A tyrosine in a loop near the end of the target chain marked this site, beside a hydrophobic patch of strands bordered by charged residues. The target was vitellogenin-6 (vit-6) from Caenorhabditis elegans, possibly a single domain of it, and the binder was a nanobody.

Target sequence: ANCVVKSTKINTFDQVAYRNQFTPCYSVLAKDCGSEKSEPRFVVLMKKINEKKEWKNVKVVYGENEIEMYKTEEGLICRVNGEEIEYQPESEIEKKQYNIIWLNKNTLKFDSDDVTVQFDGVNARIHLSALYRNQQCGLCGHYDNEKETEFYDAENQENTIPKFAKSYLYKDSKCN

Starting nanobody: AVQLQASGGGFVQPGGSLRLSCAASGFTFDDYAMGWFRQAPGKEREFVSAIRSRKGHSFYAKSVKGRFTISRDNSKNTVYLQMNSLRAEDTATYYCAASHQFPMREYEIYQYWGQGTQVTVSS

This is the structural model for those sequences.
Amino acid sequence: ANCVVKSTKINTFDQVAYRNQFTPCYSVLAKDCGSEKSEPRFVVLMKKINEKKEWKNVKVVYGENEIEMYKTEEGLICRVNGEEIEYQPESEIEKKQYNIIWLNKNTLKFDSDDVTVQFDGVNARIHLSALYRNQQCGLCGHYDNEKETEFYDAENQENTIPKFAKSYLYKDSKCN
Amino acid sequence: AVQLQASGGGFVQPGGSLRLSCAASGFTFDDYAMGWFRQAPGKEREFVSAIRSRKGHSFYAKSVKGRFTISRDNSKNTVYLQMNSLRAEDTATYYCAASHQFPMREYEIYQYWGQGTQVTVSS
């Protein structure tokens, strides 16, 4: 299943489209909500980083690793645990738990058995394995094959898209 | 009132060790991620290490991985940073911080901060 995230529009894993506006603070796009809440296997986040251009920063937390991808005037930059990776024909993060792949100078892919994130500096495509059916939460929805209730869990708590989206915004000194 | 009290800093020779402690009160410690940050004079505050709420994974800056170990004791509401193989560049004020959110390297997502403890590594 795929979630497509554009600057002002999100098409969820269950093919529900809605408008969303990113801010300088991270929002959760997709997160493992099936494991213990202190031990998600992945968290995918996005924030806006340029007011005039629709440039974004995507962060993937995967196990003990924090992968950050963002656009600059020279193209995309990738940092792993704070250290910039200049060039990656194949990931050496070793280990094969995940790979970071340059699809071209303007598109990066984080690839793992759990989650795949393709990002071009503005838009992202997130793929989840079927293992995460009913076990995912975030702005990409719940991956539960229920289109009519993508934003609801009880009749009143998720009745507006802005409230739903705000619930996935990280509190941050820049955004409070 | 929320308080984070960091302690354990001091003077140490290169190659030496120190253990920092941060005692927390005023919130449900088990539900918070804890982090250590440091700031040397004239530099920006930088991430050192974080540990997820409860018993989760630990994260480390590359510059300290393999030398520093973060741990938490939820029965004592305390987070620790064991610093081994210290180097002159580890000299800084070390701050503990707490976040109710999933921890990340960005210091802006941490809601509570201690006053810091000084670590000086020199001959």

All structures and outcomes were computed, not measured by experiment. Numbering runs sequentially along each chain and follows no antibody scheme.

At the start, the binder's CDR3 lay against that tyrosine, Tyr170, and the target's Pro40, Val43, Leu45 and Val61. CDR2 met the target loops carrying Glu39 and Glu64.

The first design, R105H, replaced a CDR3 arginine that formed a salt bridge with target Glu66 and hydrogen bonds with Asn81. Computed against the parent sequence, the outcome was negative for binding. The variant could not be placed reliably. Histidine, shorter and mostly neutral, probably could not supply the arginine's reach or charge.

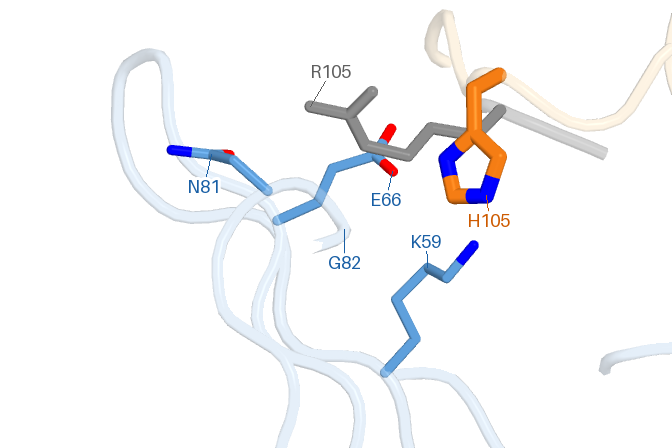
R105H near target Glu66 and Asn81, with the old side chain gray, the new one orange and target residues blue. Here and below, any dashes link polar atoms that lie close in one sampled model; the discussion ignores those that don't recur across predictions.

F59E changed a CDR2 phenylalanine that rested on target Val61 and Glu64. The predicted effect on binding was about neutral, and the parent sequence stayed. The glutamate lay against the like-charged target Glu66. New contacts elsewhere, including a salt bridge from binder Arg54 to target Glu36, may have offset the repulsion.

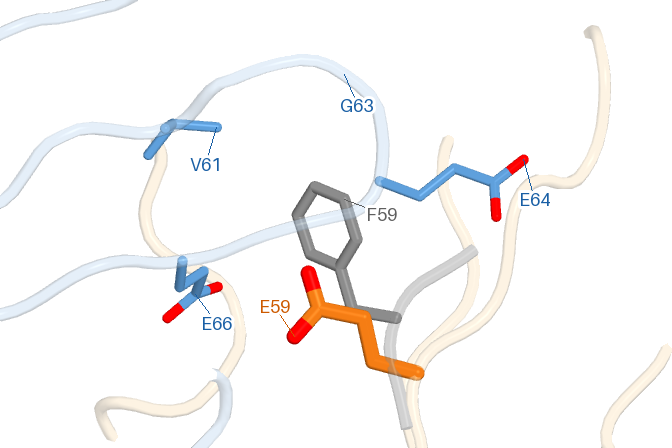
F59E with target Val61, Glu64 and Glu66.

F59Y added a hydroxyl to the same ring over target Val61 and Glu64. Our model estimated that it boosted binding, and it entered the parent sequence. Tyr59 only grazed target Gly63, Glu64 and Glu66, which explained little. The gain may have come through CDR3, where Pro103 now met target Lys59 and Glu66, and the binder's Met104 backbone hydrogen-bonded to that glutamate.

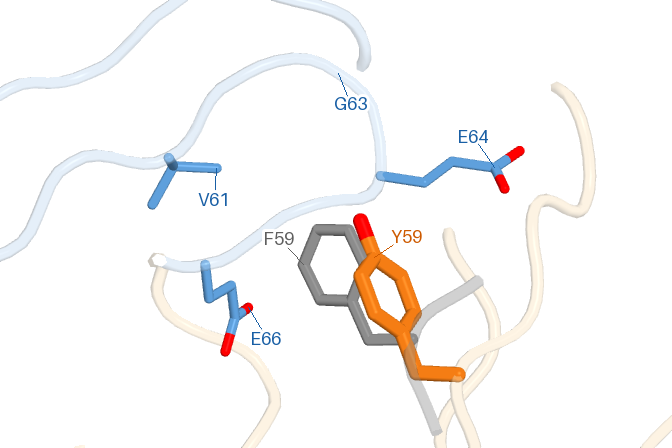
F59Y with target Val61, Gly63, Glu64 and Glu66.

K55E+P103Q altered a CDR2 lysine lying against target Glu39 and the CDR3 proline touching target Lys59 and Glu66. Against the parent sequence, the computed outcome was strongly negative for binding, and no dependable pose emerged. Repulsion from Glu39 and the loss of proline's rigidity were both plausible causes, but the design did not separate them.

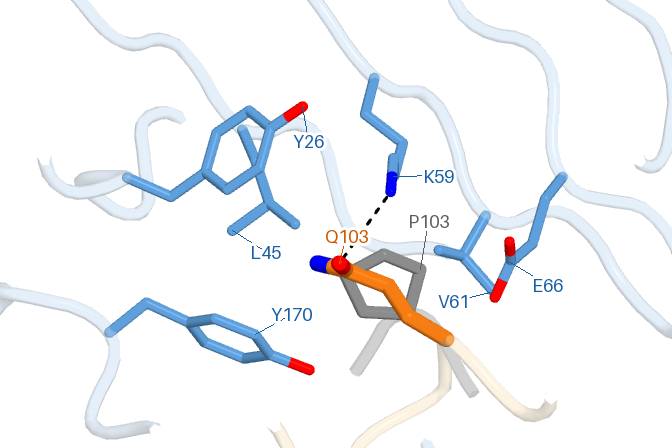
P103Q with target Tyr26, Lys59, Glu66 and Tyr170.

K55A+E108Y trimmed the same lysine beside target Glu39 and replaced a CDR3 glutamate that formed a salt bridge with target Lys47. The predicted effect was highly unfavorable for binding. Ala55 made no lasting contact, Tyr108 leaned on target Asp172, and binder Glu106 lost its hold on target Tyr26. Losing these polar CDR3 contacts may have mattered, though neither edit was tested alone.

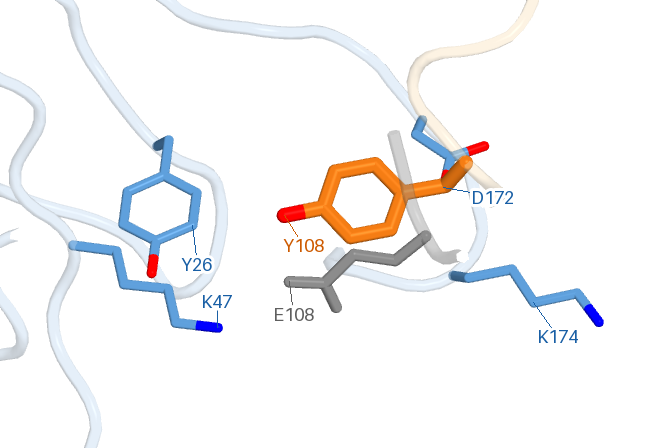
E108Y with target Tyr26, Lys47, Asp172 and Lys174.

K55H changed only the lysine resting on target Glu39. Our model estimated that binding was essentially unchanged, so the edit was not kept. Histidine still lay against Glu39, suggesting that this contact did not need lysine's charge. Elsewhere, binder Arg52 lost its salt bridge to target Glu39, while binder Glu106 gained one to target Lys47.

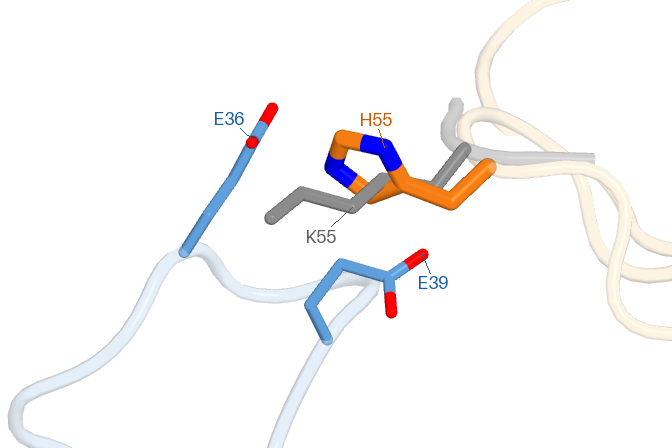
K55H with target Glu36 and Glu39.

K55G+Q101Y removed the side chain touching target Glu39 and replaced a CDR3 glutamine that lay on target Tyr170. The computed outcome was positive for binding, and both edits joined the parent sequence. Gly55 had no steady partner, Tyr101 kept the contact with target Tyr170, and binder Trp113 reached target Lys174. A ring may cover Tyr170 better, and glycine may ease the CDR2 turn, but the credit belonged to the pair.

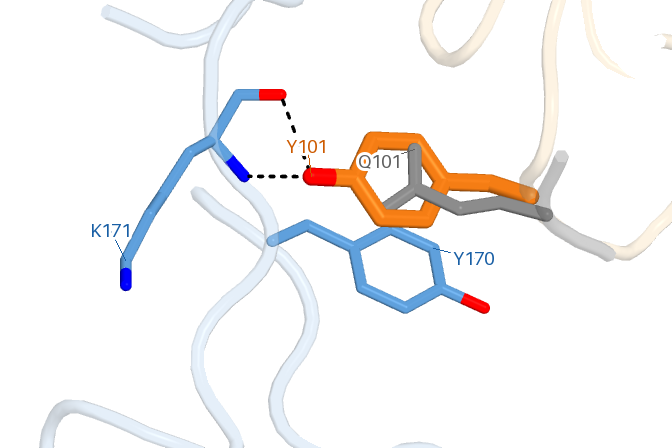
Q101Y with target Tyr170 and Lys171.

H57D replaced a CDR2 histidine that rested on target Glu64 and hydrogen-bonded to it. The predicted effect was highly unfavorable for binding. The binder's position became uncertain, perhaps because a short acidic side chain was repelled by loops already carrying target Glu39 and Glu64.

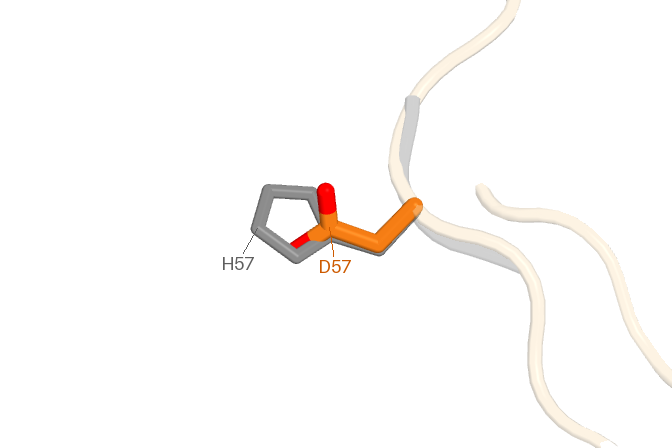
H57D with the old binder laid onto the new pose and no target residue close enough to draw.

E108M exchanged the CDR3 glutamate that paired with target Lys47 and shared a backbone hydrogen bond with target Lys174. Our model estimated that it sharply diminished binding, and the complex had no trustworthy arrangement. Methionine has a similar length but no charge, so the acid may have helped seat CDR3 near these lysines.

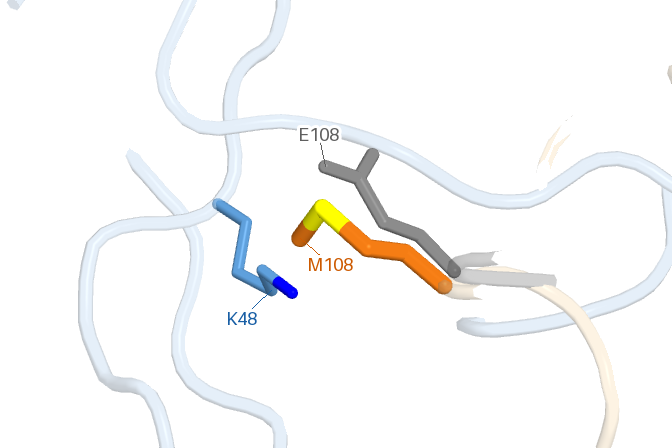
E108M with target Lys48, showing the old binder laid onto the new pose.

H57N put a neutral amide in place of the histidine on target Glu64. Computed against the parent sequence, it was negative for binding. Asn57 still touched Glu64 and formed hydrogen bonds with target Glu39 and the Gly63 backbone. However, the pose shifted, and binder Tyr59 and Pro103 came away from target Glu66. The new hydrogen bonds apparently did not repay the lost packing.

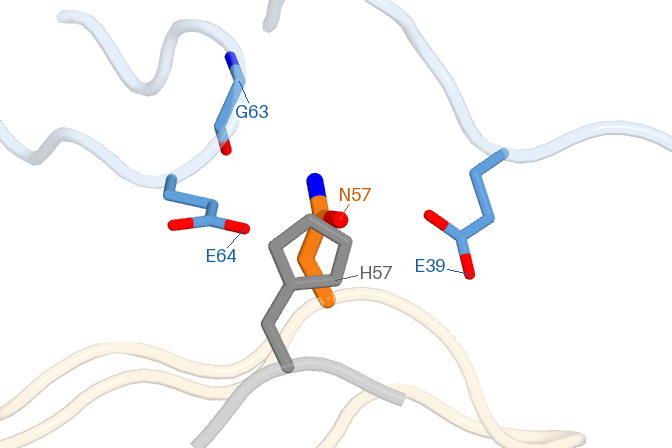
H57N with target Glu39, Gly63 and Glu64.

H57Y placed a larger ring where the same histidine met target Glu64. The predicted effect was favorable for binding, and the edit was carried forward. Tyr57 lay across target Gly63 and Glu64, while binder Arg52 and Ser53 gained hydrogen bonds to the target's Pro40 backbone and Ser38, respectively. A broad, uncharged ring seemed to fit this loop better than the short aspartate or asparagine. The gain came even though binder Glu108 lost its salt bridge to target Lys47.

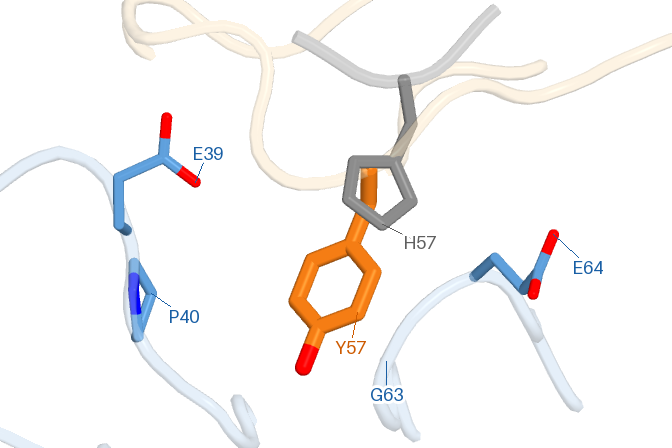
H57Y with target Glu39, Pro40, Gly63 and Glu64.

F102M+E106I changed two CDR3 residues. The phenylalanine sat on target Pro40, Val43 and Val61. The glutamate hydrogen-bonded to target Tyr26 and formed a salt bridge with target Lys59, close to the like-charged Glu68. Our model estimated that the pair greatly diminished binding. Met102 kept the same partners, whereas Ile106 only rested against Tyr26. The missing polar bonds were a likely cause, but a poorer fit of methionine on the hydrophobic patch could not be excluded.

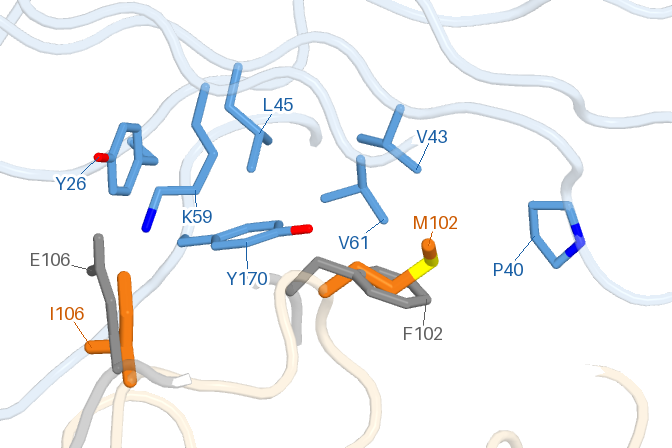
F102M+E106I with target Tyr26, Pro40, Val43, Lys59 and Val61.

S58K+F102W replaced a CDR2 serine that just brushed target Glu64 and enlarged the ring on target Pro40, Val43 and Val61. The computed outcome was positive for binding, and this became the parent sequence. Lys58 hydrogen-bonded to Glu64 through its backbone, and Trp102 covered the same patch while also reaching target Lys31. Wider aromatic coverage and a positive charge near the acidic loop could each have helped.

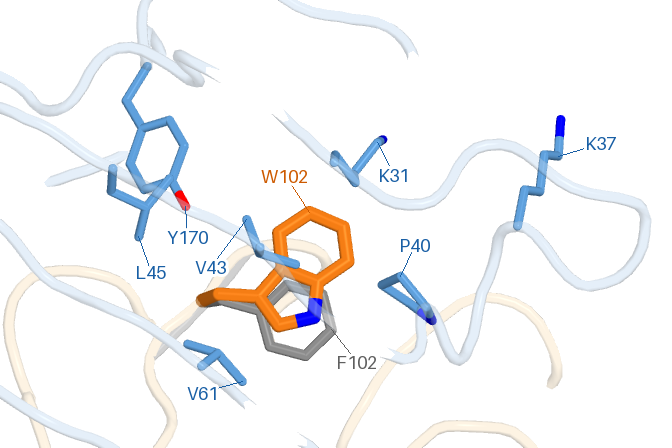
F102W with target Lys31, Pro40, Val43, Val61 and Tyr170.

K58S+E108R restored the serine beside target Glu64 and reversed the charge of the glutamate whose backbone bonded to that of target Lys174. The predicted effect was strongly unfavorable for binding, and the binder could not be positioned with confidence. Arginine may have been repelled by the nearby target lysines, although the loss of binder Lys58 could also have contributed.

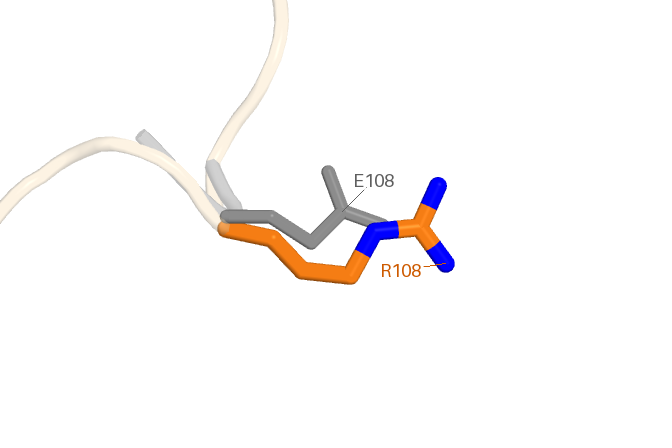
E108R with the old binder laid onto the new pose and no target residue near enough to show.

K58S+W102E made the same reversion beside target Glu64 and replaced the tryptophan covering target Lys31, Pro40, Val43 and Val61. Our model estimated that binding fell steeply, and no reliable pose was found. Burying a carboxylate on a mostly hydrophobic surface is costly and was the likelier explanation, but the two edits were not separated.

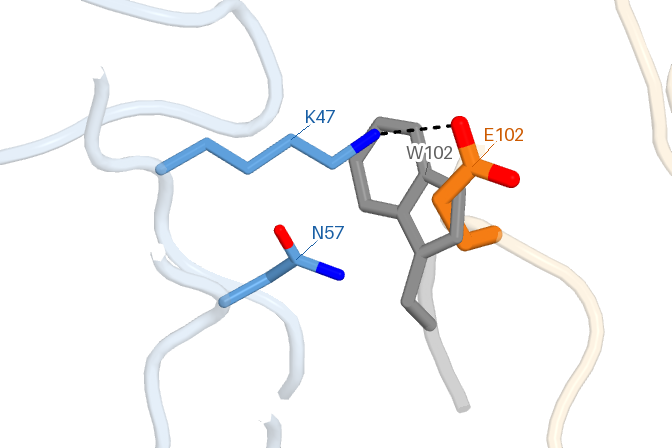
W102E with target Lys47 and Asn57, showing the old binder laid onto the new pose.

The best design overall carried K55G+H57Y+S58K+F59Y+Q101Y+F102W. Its predicted binding ranked far above that of the start, and its interface was modelled with confidence.

Final nanobody: AVQLQASGGGFVQPGGSLRLSCAASGFTFDDYAMGWFRQAPGKEREFVSAIRSRGGYKYYAKSVKGRFTISRDNSKNTVYLQMNSLRAEDTATYYCAASHYWPMREYEIYQYWGQGTQVTVSS

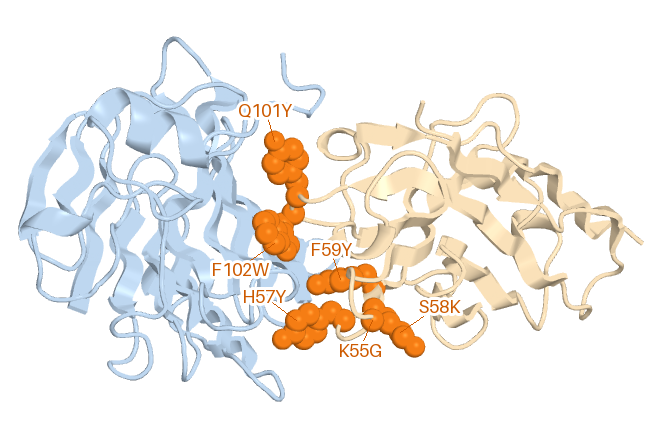
The whole final complex, with the target pale blue, the binder pale orange and the side chains that differ from the start as orange spheres.

The predictions favored a CDR3 with an aromatic center and charged edges. Binder position 102 suited a large ring on target Pro40, Val43 and Val61, with Tyr101 alongside on target Tyr170, though each of those edits arrived in a pair. Around them, the best design kept Pro103, Arg105 for target Glu66 and Asn81, and Glu106 for target Tyr26 and Lys59. Binder Glu108 was also worth keeping. Every design that replaced it ranked far lower, although its backbone-only contact in the final model did not explain why.

In CDR2, the predictions favored tyrosines at 57 and 59 over target Gly63, Glu64 and Glu66, with Gly55 and Lys58 offering backbone hydrogen bonds to target Glu39 and Glu64. They argued against a short polar or acidic residue at binder position 57 and against histidine at 105. On the weaker evidence of paired edits, they also disfavored an acid at 55, glutamine at 103, a non-aromatic residue at 102 and a hydrophobic one at 106.